Reshaping a minibinder against an Immunity protein 35 domain

A phenylalanine projecting from a helix marked one side of the binding site on the target, an Immunity protein 35 domain-containing protein from Stappiaceae. Neighboring loops and another helix supplied most of the remaining surface, which was approached by a 67-residue minibinder. Every structure and outcome described here came from modelling, and none was checked in the laboratory.

Target sequence: MVLISTDEARSIAQQQIDRWNLEHRLQAERLDINWIEISLYQAPIAEGSYGWVFAYQSVDYLKSGHFSDMLAGNAPLLVERTSGKLITLGTAYSVETYIENLEKRGDPYSFDDSAS

Starting binder sequence: EEVGFPMLSDRSLSMRVKSGDQTVLVHAVNEDGIRLTVLYEEDVDEELIEEAKEIAEEILRRLAEEQ

Predicted starting complex, target first:
Amino acid sequence: MVLISTDEARSIAQQQIDRWNLEHRLQAERLDINWIEISLYQAPIAEGSYGWVFAYQSVDYLKSGHFSDMLAGNAPLLVERTSGKLITLGTAYSVETYIENLEKRGDPYSFDDSAS
Amino acid sequence: EEVGFPMLSDRSLSMRVKSGDQTVLVHAVNEDGIRLTVLYEEDVDEELIEEAKEIAEEILRRLAEEQ
């Protein structure tokens, strides 16, 4: 069992953001479209015994706060406290729903089948 | 107009399309069909909204063909 700090968790999330920025820039060049850089919010948007949830947005929006600089559909990043495992959440459900799944069934994507 | 592309997978993208001072945000997901979520301010031209949807679908189609 590995217990990590908030700073370690943010660093893990930052590594994912860095990988995405590189991959997205290369893809944008190949598609001949503009690349939009992203960055983490300074603080996690949720925290508990399970770990942390980090949000991110375009760098432009983080500086300006203007709607015209926003991105839509930014699936948050969950970092597990005991393992440091990084999990990209979805956008189909609330963050709270994904956390509930994780706490009750061990996986943010594990839903109760009987609820249909 | 200006097209920006921040997130990419073989199944989804998040992008924005700008024309003058108008902006349309698109989140597109291709999981057994394309689903679009489109956000825009009140005064955006319907033609720009439709163009943004078409651009998002074309990008996802091109990405699927690469697989």

At the start, binder L25, L39 and E41 surrounded that phenylalanine, target F67, while the binder's first strand and helix met the region around target Q27, L31 and I33. Each mutant was built on the running best, and its edits were kept only if it ranked higher.

The first mutant combined L8A and R16Y. Binder L8 had grazed target H24, while R16 had met target I36 and D69 and formed a salt bridge with D60. The pair was predicted to be deleterious. No reliable pose emerged, so loss of the salt bridge was only a possible explanation.

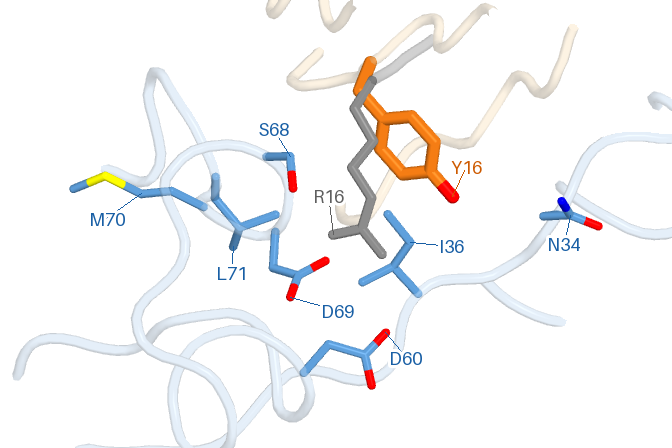
Binder R16Y near target I36, D60 and D69, with the old side chain gray, the new one orange and target residues blue. In every panel, a dashed line is a polar contact in that particular model; the text follows the consensus of the predictions, so the two can differ.

Next came G4A, F5I and S14P. Binder G4 had lain near target N34 and I36, F5 against Q27, L31 and I33, and S14 had hydrogen-bonded to the target A72 backbone. The calculation strongly disfavored this mutant and could not place it with confidence. Proline cannot donate a hydrogen bond and often distorts strands, making S14P a suspect.

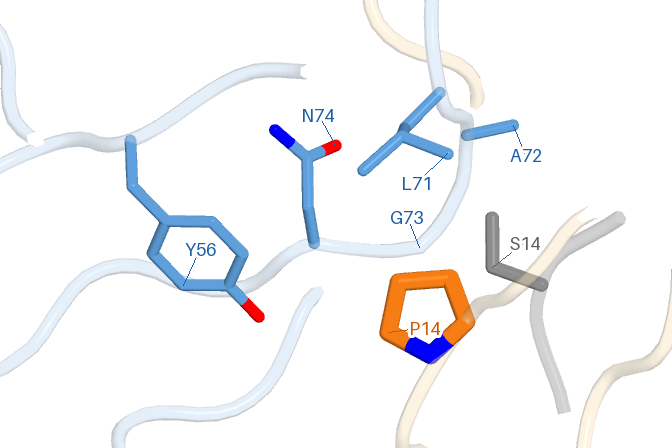
Binder S14P beside target L71, A72 and G73.

F5I was then paired with P6A, replacing the ring against target Q27, L31 and I33 and the proline against target L71. This was predicted to be highly beneficial and became the running best. Binder I5 nestled against target A28 and I33 and formed backbone hydrogen bonds with N34 and I36. Binder A6 made only light contact, but L8 reached target Y56. Together, the edits probably let the first strand pair with the target loop, as strands do in a sheet.

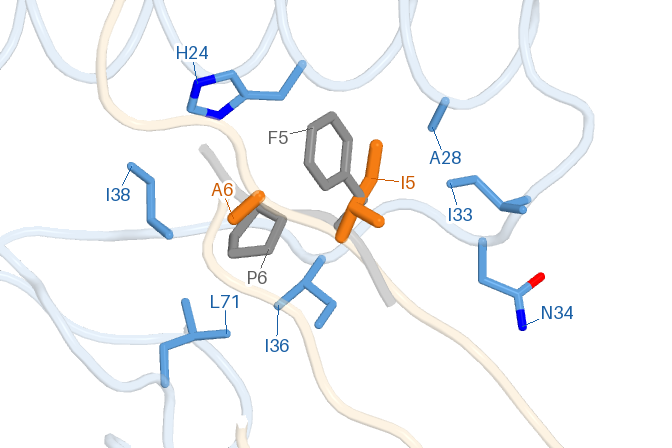
Binder F5I and P6A among target A28, I33, N34, I36 and L71.

E41M, I59F and E66D altered binder residues that had touched target F67, I33 and R30, respectively. The combination was predicted to be very harmful. Binder F59 added target L31 and D66 retained a salt bridge to R30, but binder L8 lost target Y56 and L39 lost F67. The larger ring may have displaced the binder.

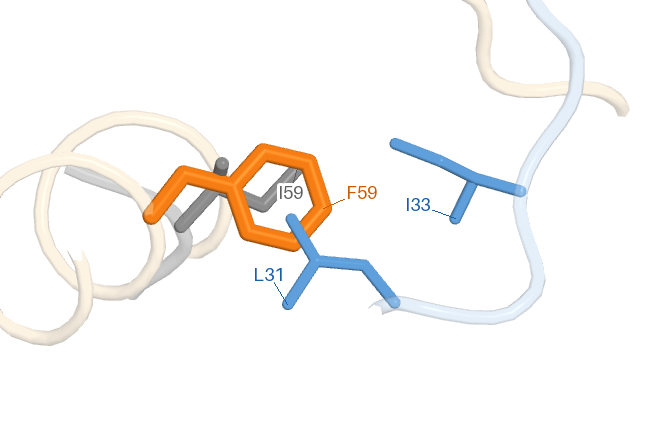
Binder I59F beside target L31 and I33.

Another mutant carried G4I, A6N and L39I. Binder G4 and A6 had brushed the surface around target I36, and L39 had rested on F67. It was disfavored by the calculation. Binder I4 and N6 both engaged target W35 and I36, yet binder V3 and M7 lost backbone hydrogen bonds to target N34 and H24. Added bulk may have pushed the strand out of alignment.

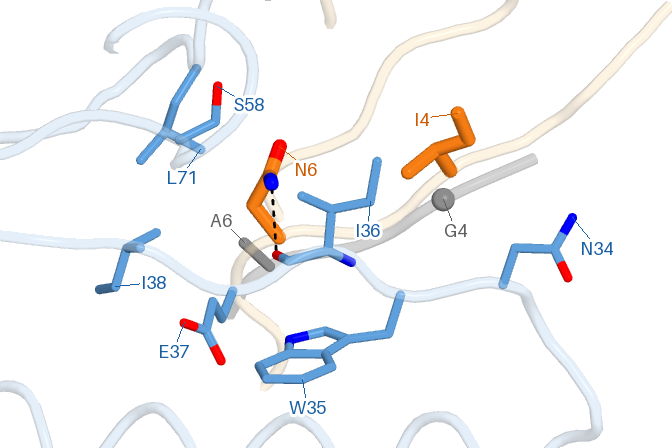
Binder A6N and G4I near target W35, I36 and L71.

G4V, L25V and H27R followed. Binder G4 had lain near target N34 and I36, L25 against F67 and M70, and H27 against A72 and G73. The edits were predicted to be severely deleterious. Without a dependable pose, no particular contact could be blamed.

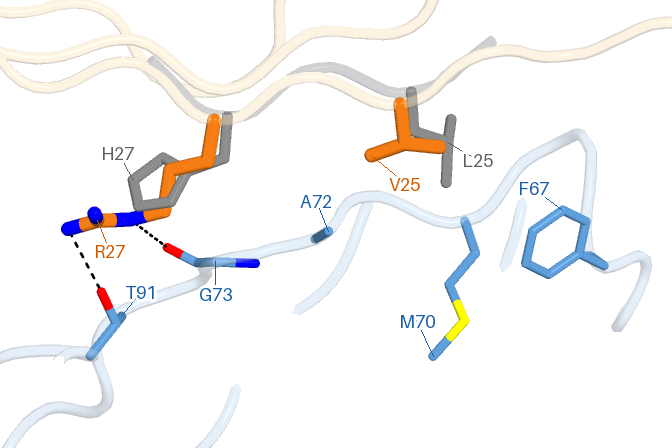
Binder H27R and L25V near target F67, M70, A72 and G73.

I5Y and E41M replaced the binder isoleucine against target A28 and I33 and the glutamate against target F67. The calculation disfavored them. Binder Y5 kept the backbone pairing and added a hydrogen bond to target Q27; M41 stayed on target F67, although binder L39 left it. An aromatic ring may have suited position 5 less well, but E41M could equally have been responsible.

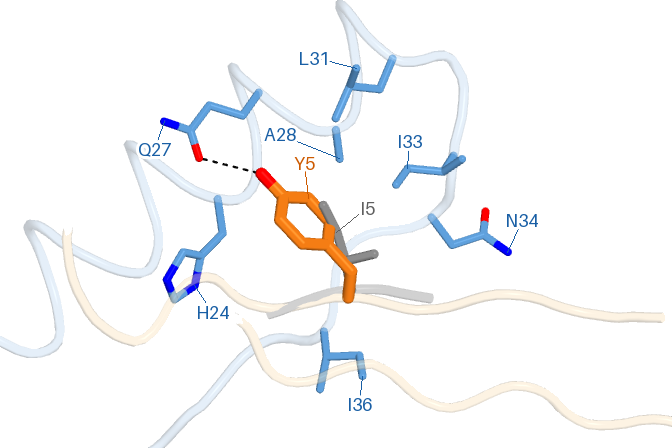
Binder I5Y among target Q27, A28 and I33.

S9G and L39E changed a binder serine with no steady partner and a leucine resting on target F67. The pair was predicted to be helpful and was carried forward. Binder E39 only skimmed target F67 and A72, but binder A6, L8 and L63 gained contacts with target H24, W20 and Q27, respectively. Glycine's flexibility may have let the first strand settle against the target helix, though neither edit was tested alone.

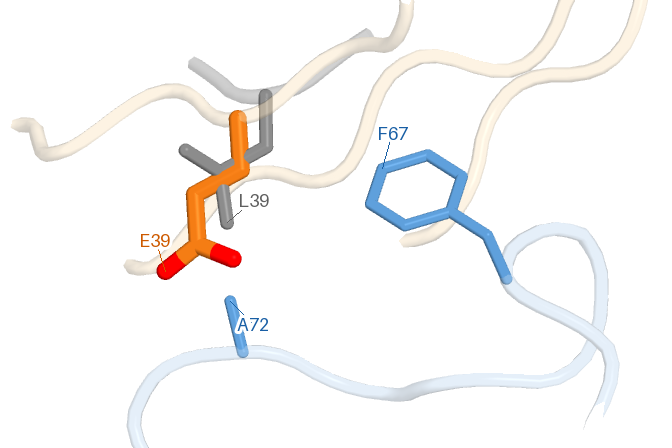
Binder L39E beside target F67 and A72.

E2Y and M7S came next. Binder E2 had scarcely reached target N34, whereas M7 had lain against target H24 and hydrogen-bonded to it through its backbone. This mutant was predicted to be harmful. Binder Y2 leaned on target N34, and S7 kept the hydrogen bond but lost the packing, suggesting that serine was too short to cover the histidine.

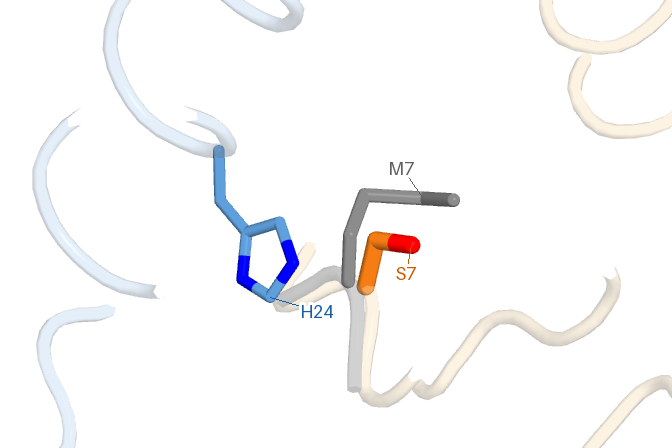
Binder M7S beside target H24.

S14P and E66S replaced the binder serine bonded to the target A72 backbone and the glutamate salt-bridged to target R30. They were heavily disfavored by the calculation. Binder P14 touched target L71 but lost the hydrogen bond, while S66 bonded to target Q27 instead of R30. Either loss could have mattered, although proline here had now accompanied a large setback twice.

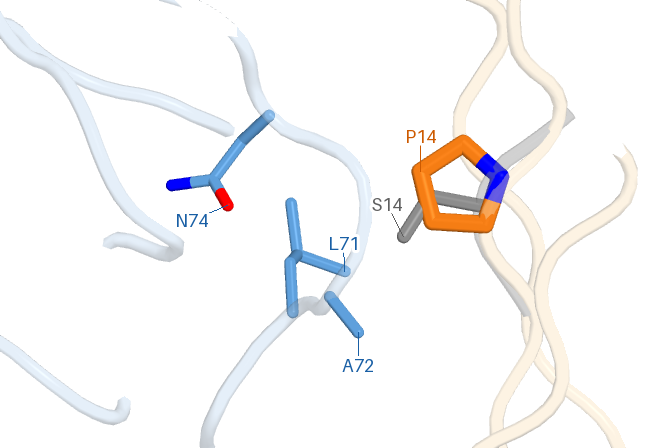
Binder S14P near target L71, A72 and N74.

E66S was then combined with K18R and L63I. Binder E66 had paired with target R30, K18 with S68 and D69, and L63 had touched Q27 and L31. Predicted to be beneficial, this mutant became the running best. Binder R18 preserved the hydrogen bond to target S68 and the salt bridge with D69, I63 kept its partners, and S66 hydrogen-bonded to target R30. These similar contacts did not explain the gain, but tolerance of E66S pointed toward proline as the previous mutant's problem.

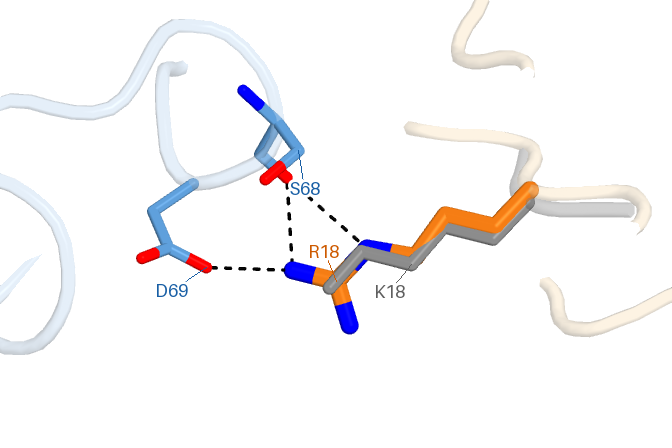
Binder K18R beside target S68 and D69.

A6Y, L8V and E39M were introduced together. Binder A6 had touched target H24 and L71, L8 had met W20 and Y56, and E39 had skimmed F67 and A72. The calculation strongly disfavored the set. Binder Y6 and M39 reached target A72, but V8 lost both aromatic partners and binder S14 lost its hydrogen bond. Valine was probably too short, and tyrosine may have crowded the target loop.

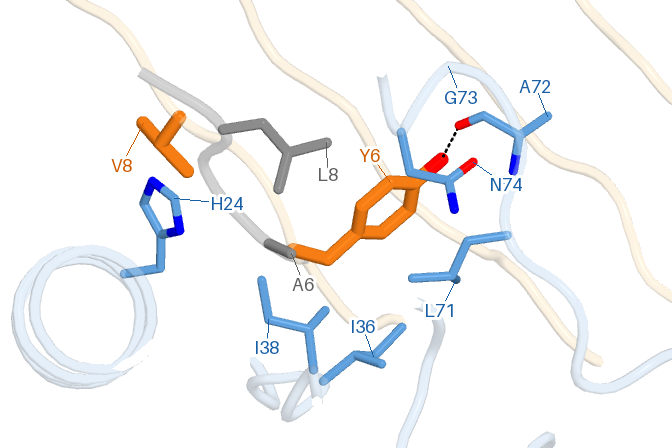
Binder A6Y and L8V among target H24, I36, L71 and A72.

L8Q, L25F and H27Q changed the binder residues lying against target W20 and Y56, F67 and M70, and A72 and G73, respectively. They were predicted to be very harmful. Binder Q8 kept its neighbors, F25 added target S68, and the glutamine at binder position 27 hydrogen-bonded to target G73 and T91. Those gains may not have repaid the cost of removing polar amides from water.

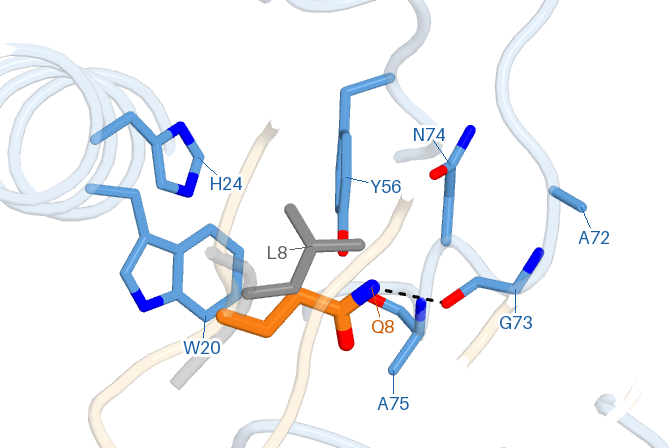
Binder L8Q near target W20, Y56 and G73.

In the mutant carrying I5V, M7F and L8N, the old binder residues had touched target A28 and I33, H24, and W20 and Y56, respectively. The predicted effect was strongly deleterious. Binder V5 lost target A28, F7 added target Q27, and N8 traded packing against target Y56 for hydrogen bonds to Y56 and G73. Again, polar bonds seemed a poor substitute for a close hydrophobic fit.

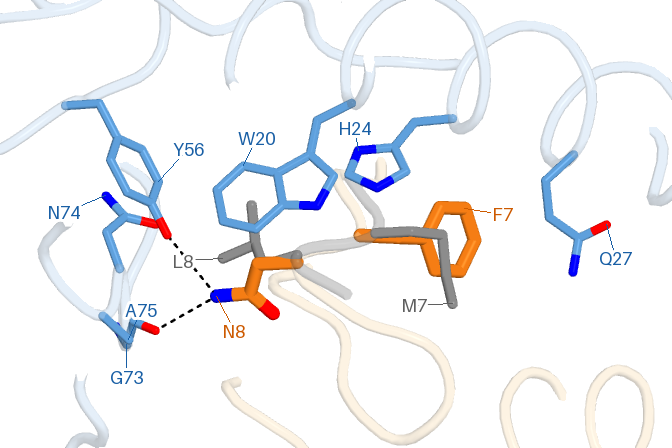
Binder L8N and M7F among target W20, H24, Q27 and Y56.

L8I and E41D altered the binder leucine against target W20 and Y56 and the glutamate against target F67. This pair was sharply disfavored by the calculation. Both residues kept their partners, and only the contact between binder A6 and target H24 disappeared. Altered branching or a shorter acid may have mattered, but the contacts did not account for so large a drop.

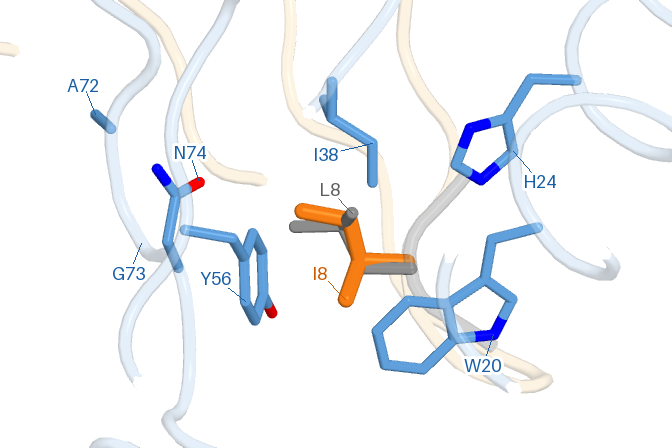
Binder L8I near target W20, H24 and Y56.

G4A and L36A replaced a binder glycine that had brushed target N34 and I36 and a leucine without steady target contact. The calculation favored this mutant, making it the running best. Binder A4 sat against target N34 and I36, L8 gained target L71 and E39 gained F67, although binder A6 lost L71 and R16 lost D69. A methyl group plausibly filled a small gap, but an indirect effect of L36A could not be excluded.

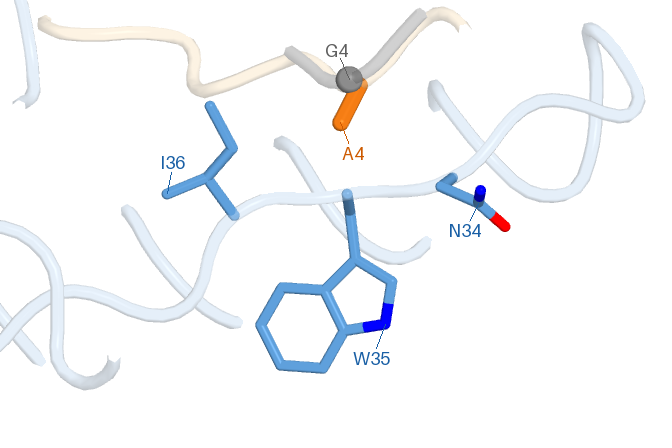
Binder G4A beside target N34, W35 and I36.

V3W and M7K followed. Binder V3 had made a backbone hydrogen bond with target N34, and M7 had both bonded to and covered target H24. The edits were predicted to be highly deleterious. The backbone bonds survived, but binder K7, like serine earlier, no longer covered the histidine, and W3 gained no contact. Methionine's nonpolar side chain thus appeared to matter.

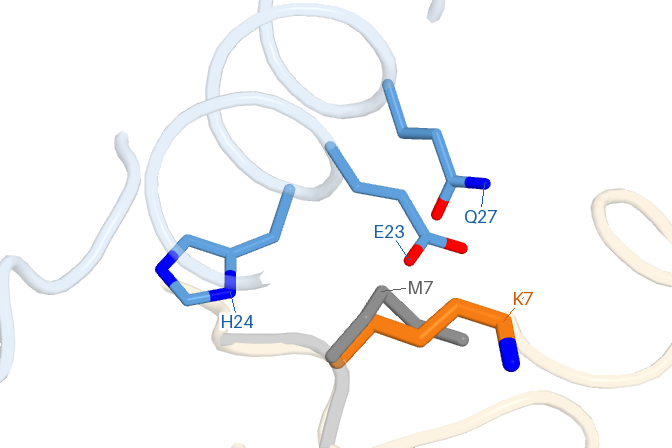
Binder M7K near target E23, H24 and Q27.

L25M and E39Q changed binder residues resting on target F67, with L25 also touching target M70. They were predicted to be neutral, and the running best stood. Binder M25 kept target F67 and exchanged M70 for S68, while Q39 moved to target A72. Gains and losses apparently balanced.

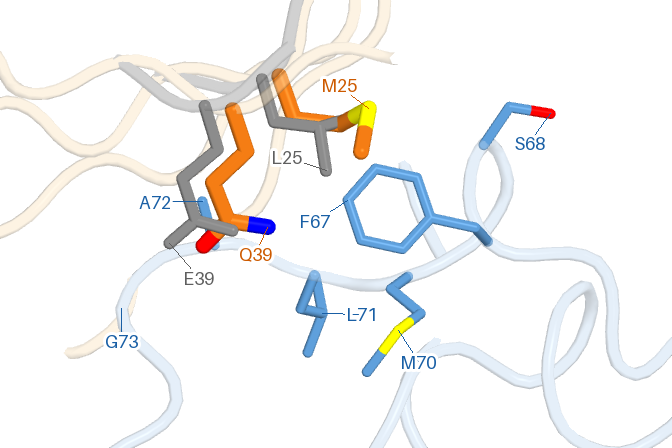
Binder L25M and E39Q among target F67, S68, M70 and A72.

A4M and I63W enlarged the binder residues against target N34 and I36 and against target Q27. The pair was predicted to be harmful and was not kept. Neither side chain found a new partner, and binder L8 lost target L71, suggesting that the extra bulk brought no better fit.

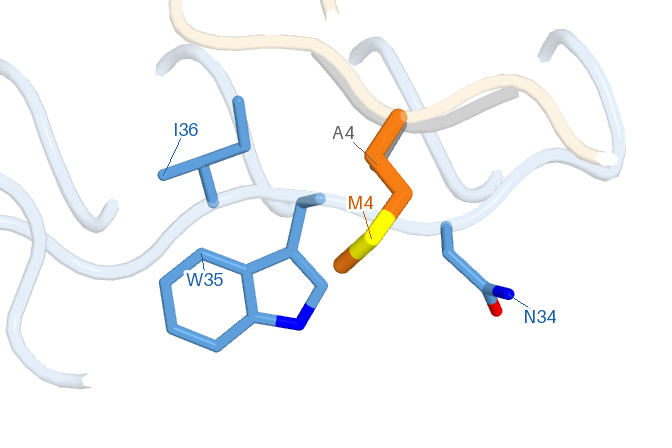
Binder A4M beside target N34, W35 and I36.

The best design overall therefore carried G4A, F5I, P6A, S9G, K18R, L36A, L39E, L63I and E66S. It was strongly favored over the start, and its interface was predicted with confidence.

Final binder sequence: EEVAIAMLGDRSLSMRVRSGDQTVLVHAVNEDGIRATVEYEEDVDEELIEEAKEIAEEILRRIAESQ

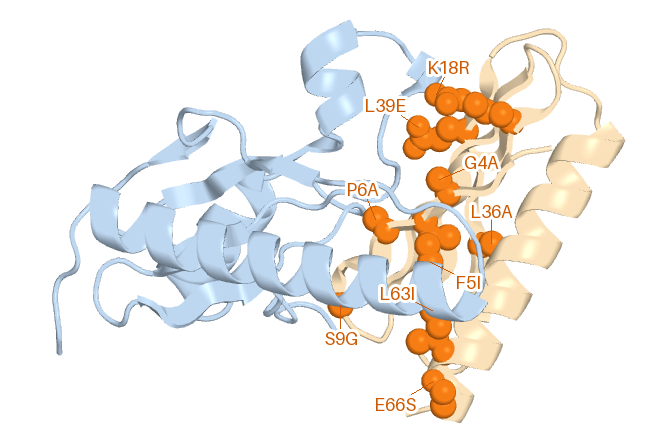
The final complex, with the target pale blue, the binder pale orange and side chains that differ from the start as orange spheres.

For this target, the predictions favored a first strand whose backbone paired with target N34 and I36 through binder positions 3 and 5. Its preferred side chains were small alanines at 4 and 6, isoleucine at 5 against target A28 and I33, methionine at 7 over target H24, and leucine at 8 among target W20, Y56 and L71, followed by glycine. Elsewhere they favored binder S14 bonded to target A72, R16 against target I36, a positive residue at 18 facing target D69, H27 against target A72 and G73, and an aliphatic residue at 63 against target Q27. Around target F67, binder positions 25 and 39 tolerated some variation, while glutamate remained preferred at 41.

The calculation disfavored mutants with proline at binder position 14, residues larger than alanine at 4 or 6, polar residues at 7, or any tested replacement for leucine at 8. Because the edits came in groups, these preferences remained inferences, but they pointed to backbone pairing and closely fitted nonpolar side chains over added bulk or extra side-chain hydrogen bonds.